Engineer: The surface our minibinder covers is a stretch of strands and loops on a DUF5655 domain-containing protein from Bacteroidota, with hydrophobic side chains lying among lysines.

The target sequence is: MNDFLQGKPQPAIELFNHLVTSFDEIGPVSLHPAKTMIGIAAAKKFAYVIQFGKNFIDLVIPFKQRYDDNLCFHKIKPVPGSDDFNHHVRIYSKDDINEEVRGFLKIAYDNNA

The starting binder, 71 residues long, is: MSLEEILKKLEEAAKKGDKKKVEELVKEAKKMGFTEDLKDLKIQGEILASRNPEEAEHIKLIYIAIEKELQ

In silico complex, binder last:
Amino acid sequence: MNDFLQGKPQPAIELFNHLVTSFDEIGPVSLHPAKTMIGIAAAKKFAYVIQFGKNFIDLVIPFKQRYDDNLCFHKIKPVPGSDDFNHHVRIYSKDDINEEVRGFLKIAYDNNA
Amino acid sequence: MSLEEILKKLEEAAKKGDKKKVEELVKEAKKMGFTEDLKDLKIQGEILASRNPEEAEHIKLIYIAIEKELQ
């Protein structure tokens, strides 16, 4: 984990750490850094941090349905060859991890526990 | 050729294990101006393969070809 975070913008690291602590109210998770992203898992991976920007992080949550009409998702991308829809959340501040986002993280957690 | 047609051809070539055809299609998509769509497709493929490692081989052909072309 520390090797993956080396060189990432400090504000984005702080947002990532806050995201991880948000799971204290949801359930235990493990972090799975890969070459380009960090997977977040219960029994299975259910969320992915795909970008550490200057002052934001990008989070992707795959679901089998579209959750349209939710402001927390700045885009929803169908995944070719799959029933998945990738729901993208850009987090600029700790307050962007709000009740709506935590609710979807809980759904994703429960589906993959 | 449209993006939809390229995506269909990529899947077909990848399922056949035709690495050269996958690489050709990725180069063609980039030349046609679909670089941002290729970046999205790479992310989508990486996530999908991570979730389904037993079914991942044809997906990996695609996103590895994208990574090579866009590096």
């Amino acid at each position: 984990m520390n090797d993956f975070l080396q060189g990432k913008p400090q504000p984005a690291i702080e947002l990532f750490n806050h995201l991880v602590t948000s799971f204290d109210e949801i359930g235990p998770v493990s972090l799975h850094p890969a070459k380009t992203m960090i997977g977040i898992a219960a029994a299975k991976k259910f969320a992915y941090v795909i970008q550490f920007g200057k002052n934001f992080i990008d989070l992707v949550i795959p679901f089998k349905q579209r959750y349209d009409d939710n402001l927390c998702f700045h885009k929803i991308k169908p995944v070719p060859g799959s029933d998945d829809f990738n729901h993208h959340v850009r987090i600029y501040s700790k307050d962007d991890i709000n009740e709506e986002v935590r609710g979807f993280l809980k759904i994703a957690y429960d589906n993959n526990a | 050729m449209s993006l939809e047609e390229i995506l269909k051809k990529l899947e077909e070539a990848a399922k056949k294990g035709d690495k050269k055809k996958v690489e050709e299609l990725v180069k063609e998509a980039k030349k046609m101006g679909f670089t941002e769509d290729l970046k999205d497709l790479k992310i989508q493929g990486e996530i999908l393969a991570s979730r389904n490692p037993e079914e991942a081989e044809h997906i990996k052909l695609i996103y590895i070809a994208i990574e090579k072309e866009l590096q």

Analyst: The structures are computed rather than measured, as is every verdict on whether a mutation strengthens binding, weakens it or leaves it alone. Each trial mutates the template, meaning the best design so far.

Engineer: What does S50->D do in the binder's helix 3?

Analyst: Computed binding goes up, and the mutation enters the template. Serine hydrogen-bonds to target K45. Aspartate forms a salt bridge with that lysine, hydrogen-bonds to target Y48 and rests against both, so a short acid seems well suited here.

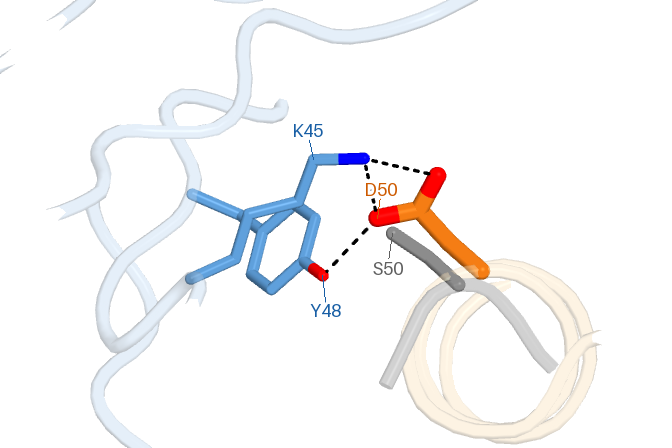
S50->D beside target K45 and Y48, with the old side chain gray, the new one orange and target residues blue. Dashes in these pictures mark polar contacts in a single prediction; the discussion ignores those that don't recur across predictions.

Engineer: And K42->Y, in the same helix?

Analyst: It scores below the template and is dropped. Lysine only grazes target T36, and tyrosine finds no lasting partner. Contacts do appear elsewhere, which leaves the decline unexplained.

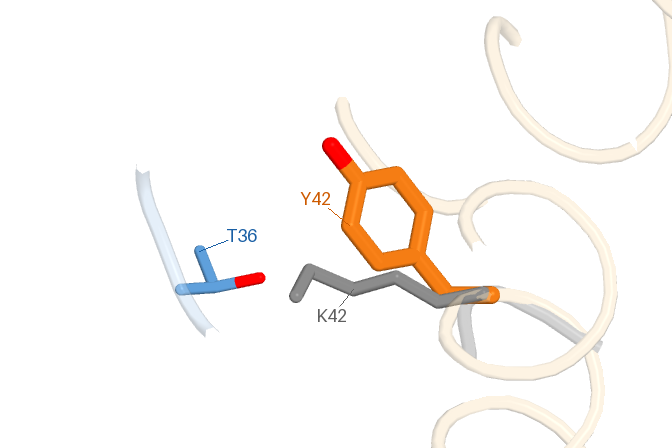
K42->Y near target T36.

Engineer: What about its neighbor, I43->D?

Analyst: Predicted binding is weaker, so isoleucine stays. It lies against target I50, whereas aspartate hardly reaches I50 or M37. The lost hydrophobic contact may outweigh new hydrogen bonds from binder K42 and E46 to target T36.

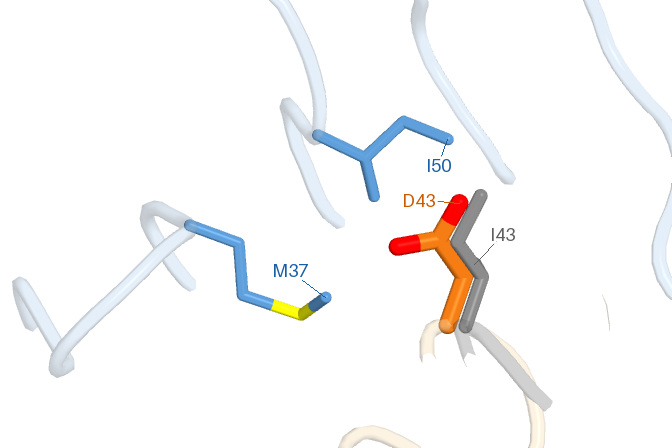
I43->D with target M37 and I50.

Engineer: How does Q44->A fare, one step along helix 3?

Analyst: It scores above the template and is carried forward. Both residues touch target V79, so the contacts offer no clear reason. Alanine favors helices and may simply fit a tight space more easily.

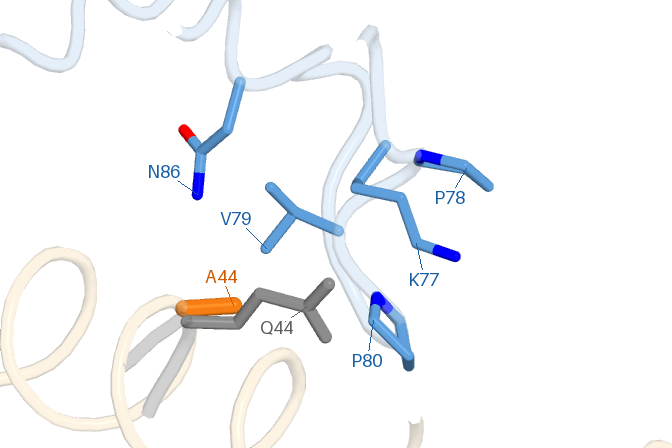
Q44->A facing target V79, with P78 and P80 alongside.

Engineer: Suppose that position then takes A44->K.

Analyst: Computed binding goes down sharply, and alanine remains. Lysine trades the contact with target V79 for a hydrogen bond to the P78 backbone, while binder D40 loses its salt bridge to target K77. A long, positive side chain probably fits poorly so near that lysine.

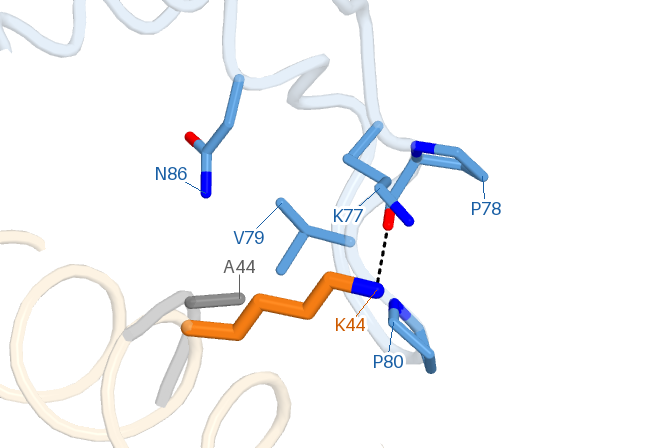
A44->K near target K77, P78 and V79.

Engineer: In helix 4, what comes of E55->R + H58->K?

Analyst: Predicted binding is stronger, and both join the template. Neither original residue has a steady target contact, nor does K58, but R55 hydrogen-bonds to the backbone of target G81. Elsewhere, binder E11 engages target P80 and G81, and binder D40 settles against target K75. Binder L48 leaves target S82, and binder E67 loses its salt bridge to target K35. A better hold on the loop around G81 may help, though the trial isolates neither mutation.

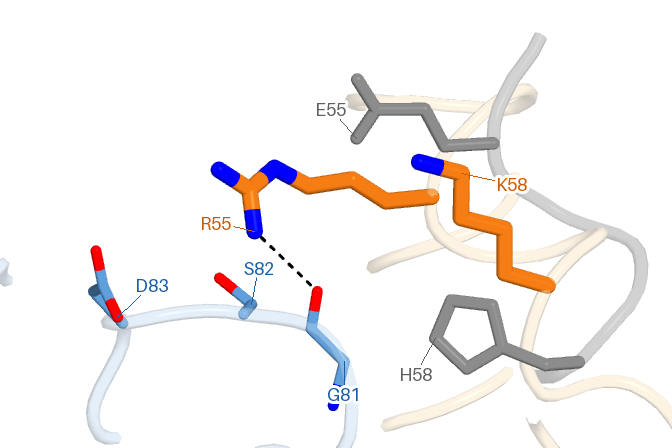
E55->R + H58->K by target G81, S82 and D83, with the old binder laid onto the new pose.

Engineer: Back in helix 3, what about I47->S + R51->H?

Analyst: The pair scores far below the template and is discarded. Isoleucine nestles against target M37, Y48 and V60, of which serine keeps only Y48. Histidine preserves arginine's contacts with target Y48 and the K45 backbone, but loses P62 and the D84 salt bridge. Binder E11, D40 and E46 also shed contacts. Either mutation, or both, could be responsible.

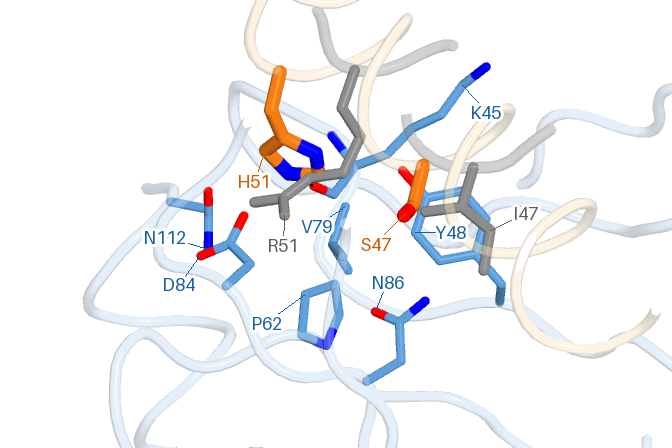
I47->S + R51->H among target K45, Y48, P62 and D84.

Engineer: What does L48->I do on that helix?

Analyst: Predicted binding is much weaker, so leucine stays. Leucine spans target V79 and G81, while isoleucine meets only V79. Binder I59 also parts from target P80, and binder D40 sits less snugly on target K75. Branching next to the backbone may spoil the fit against the loop.

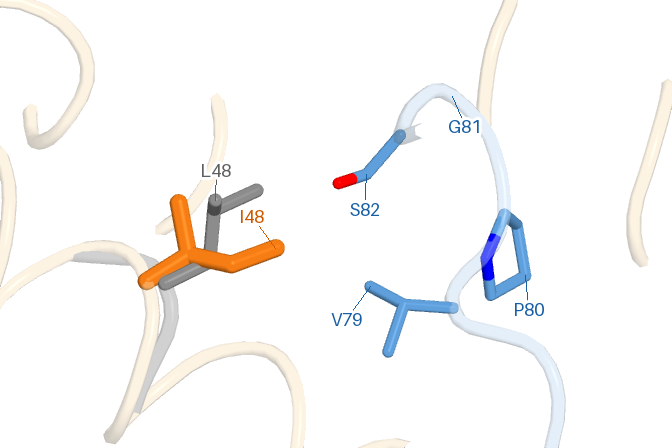
L48->I at the target loop from V79 to S82.

Engineer: And L48->M?

Analyst: Computed binding goes down, leaving the template unchanged. Methionine merely brushes the target loop from V79 to S82, although binder R55 gains contact there. Leucine's shape seems to matter beyond its hydrophobicity.

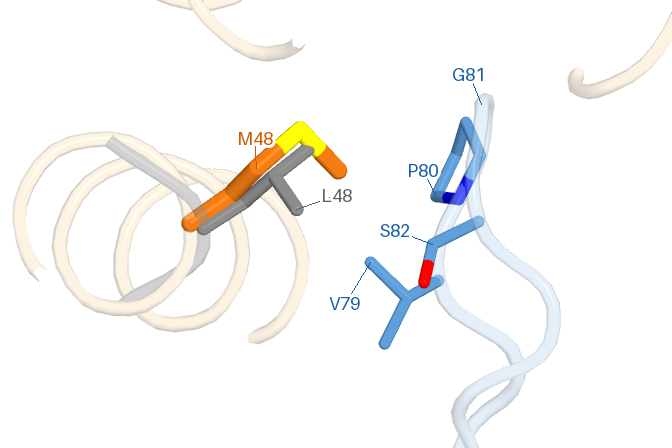
L48->M beside target V79, P80, G81 and S82.

Engineer: What happens when I43->D is tried on the current template?

Analyst: This time it scores about the same, and it is not adopted. Aspartate now keeps the contact with target I50, and binder E46 gains contact with target T36. The cost of this mutation apparently depends on the rest of the binder.

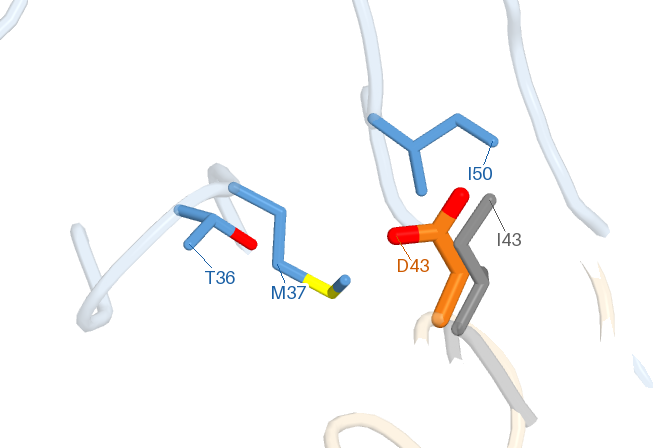
I43->D with target T36, M37 and I50.

Engineer: How about E11->K + L48->R, in helices 1 and 3?

Analyst: Predicted binding is weaker, and neither is kept. Lysine gives up glutamate's contacts with target P80 and G81. Arginine hydrogen-bonds to the G81 backbone but loses V79, and binder R55 loses its own bond to G81. Salt bridges shift elsewhere too, so the effect cannot be assigned to one mutation.

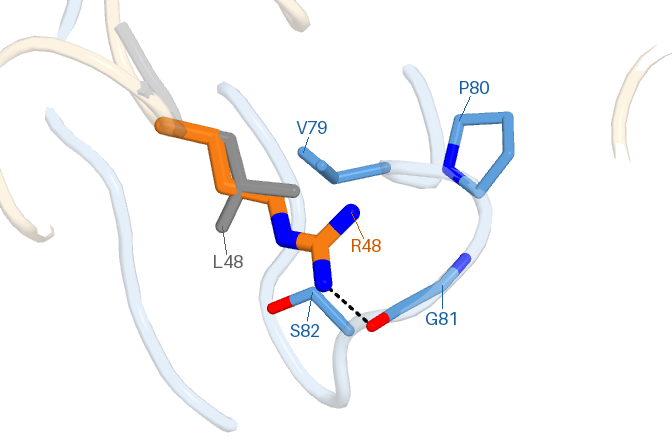
L48->R against the target loop from V79 to S82.

Engineer: And I43->E + R55->L?

Analyst: Together they score below the template, which stands. Glutamate only skims target M37 and I50, and leucine's side chain cannot make arginine's hydrogen bond to target G81. Binder L48 also slips from target G81 to S82. Any of these changes might contribute.

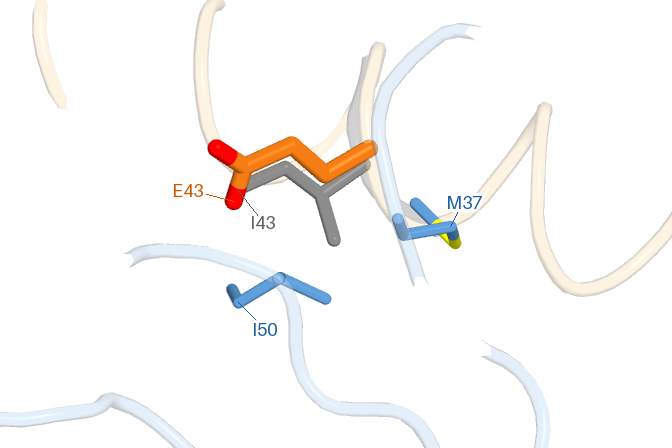
I43->E near target M37 and I50.

Engineer: What follows from D40->S in helix 3?

Analyst: Computed binding goes down, so aspartate is retained. It forms salt bridges with target K75 and K77. Serine still hydrogen-bonds to K75 and touches K77, which suggests that the missing charge is what matters.

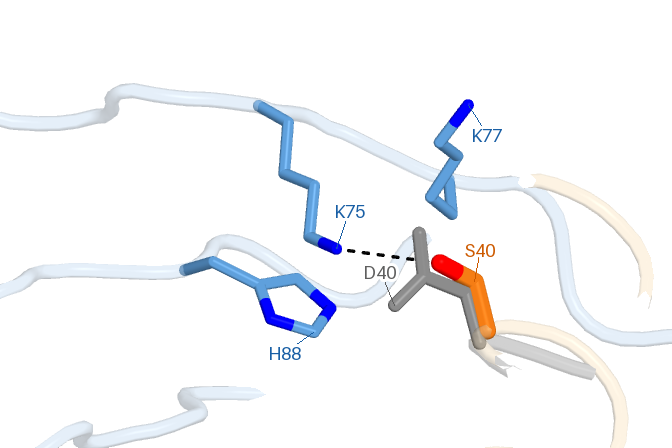
D40->S with target K75, K77 and H88.

Engineer: What about D40->H + E46->G?

Analyst: That scores far below the template and is set aside. Histidine touches target K75 and K77 and hydrogen-bonds to K75, but forms no salt bridge. Glycine loses glutamate's hydrogen bond to target T36 and its contact with M37, and may loosen helix 3. Binder L48 also lets go of target V79. Each mutation's share is unknown.

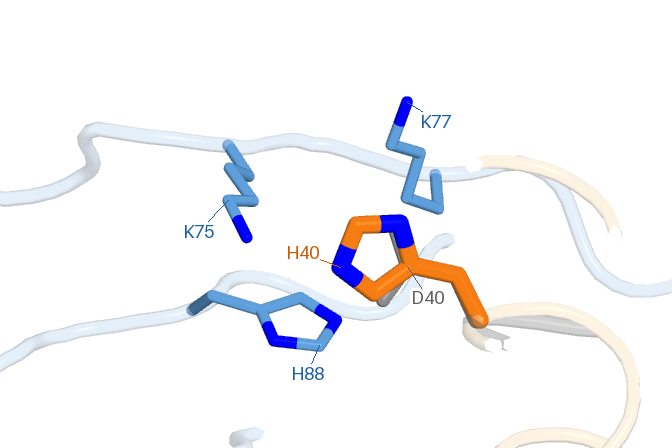
D40->H beside target K75, K77 and H88.

Engineer: How does D50->E compare?

Analyst: Predicted binding is weaker, and aspartate stays. Glutamate keeps the salt bridge to target K45 and still touches Y48, but loses the Y48 hydrogen bond and the close fit against K45. Its extra length probably misplaces the carboxylate.

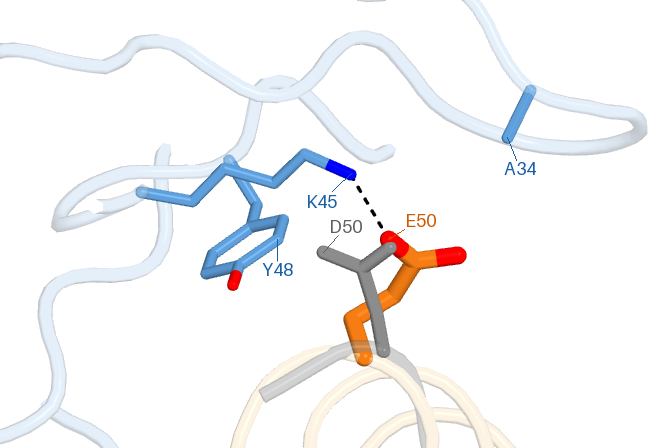
D50->E with target A34, K45 and Y48.

Engineer: What does I47->R do?

Analyst: It scores far below the template, which keeps isoleucine. The mutant cannot be placed on the target with confidence, so its contacts are unknown. A long, charged side chain probably suits the hydrophobic patch of target M37, Y48 and V60 poorly.

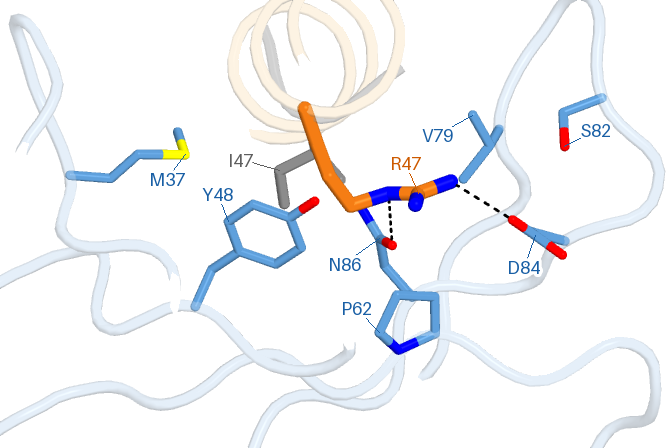
I47->R near target M37, Y48, P62 and V79.

Engineer: And E11->W in helix 1?

Analyst: Computed binding goes down, so glutamate remains. Tryptophan leans on target G81 but lacks glutamate's hydrogen bond to that backbone and its contact with P80. Binder L48 shifts from target G81 to S82, and binder I59 leaves target P80, suggesting that the bulky ring disturbs the fit around the loop.

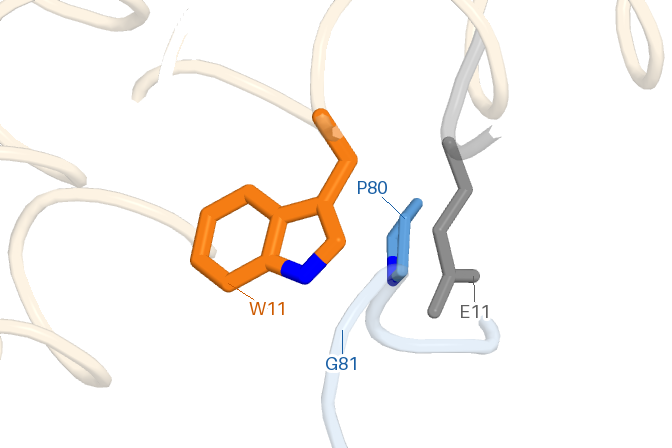
E11->W beside target P80 and G81.

Engineer: Which design is best overall?

Analyst: The one carrying Q44->A + S50->D + E55->R + H58->K. It scores far above the starting binder, and its interface is predicted with confidence.

Its sequence is: MSLEEILKKLEEAAKKGDKKKVEELVKEAKKMGFTEDLKDLKIAGEILADRNPERAEKIKLIYIAIEKELQ

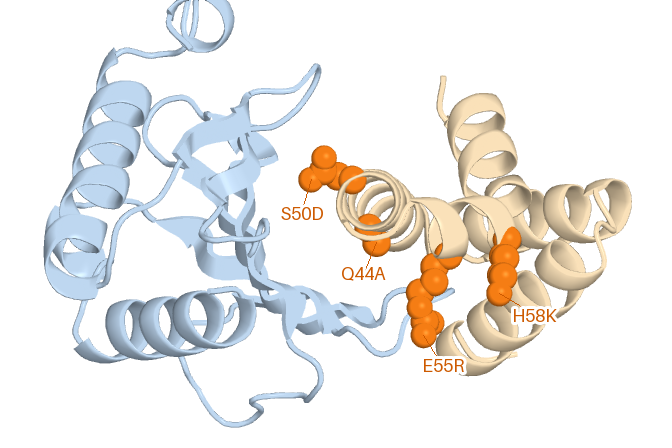
The whole final complex, with the target pale blue, the binder pale orange and the side chains that differ from the start as orange spheres.

Engineer: So what does this target want from a binder?

Analyst: The predictions favor an interface carried by helix 3, with a closely fitting hydrophobic center: binder I47 on target M37, Y48 and V60, a small A44 against target V79, and L48 across target V79 and G81. Binder I43 covers target I50, though aspartate does about as well in one setting.

Around that center, they favor charged side chains: binder D40 with target K75 and K77, the short acid D50 with target K45 and Y48, and probably R51 with target D84 and E46 with target T36. Binder E11 and R55 add hydrogen bonds to the target G81 backbone. Positions 46, 51 and 55 change only in paired mutations, so their individual roles are less certain.

Predicted binding suffers most from single mutations that put lysine at 44, arginine at 47 or isoleucine at 48. The predictions also disfavor methionine at 48, losing the acid at 40, lengthening it at 50, and large aromatic rings at 11 or 42.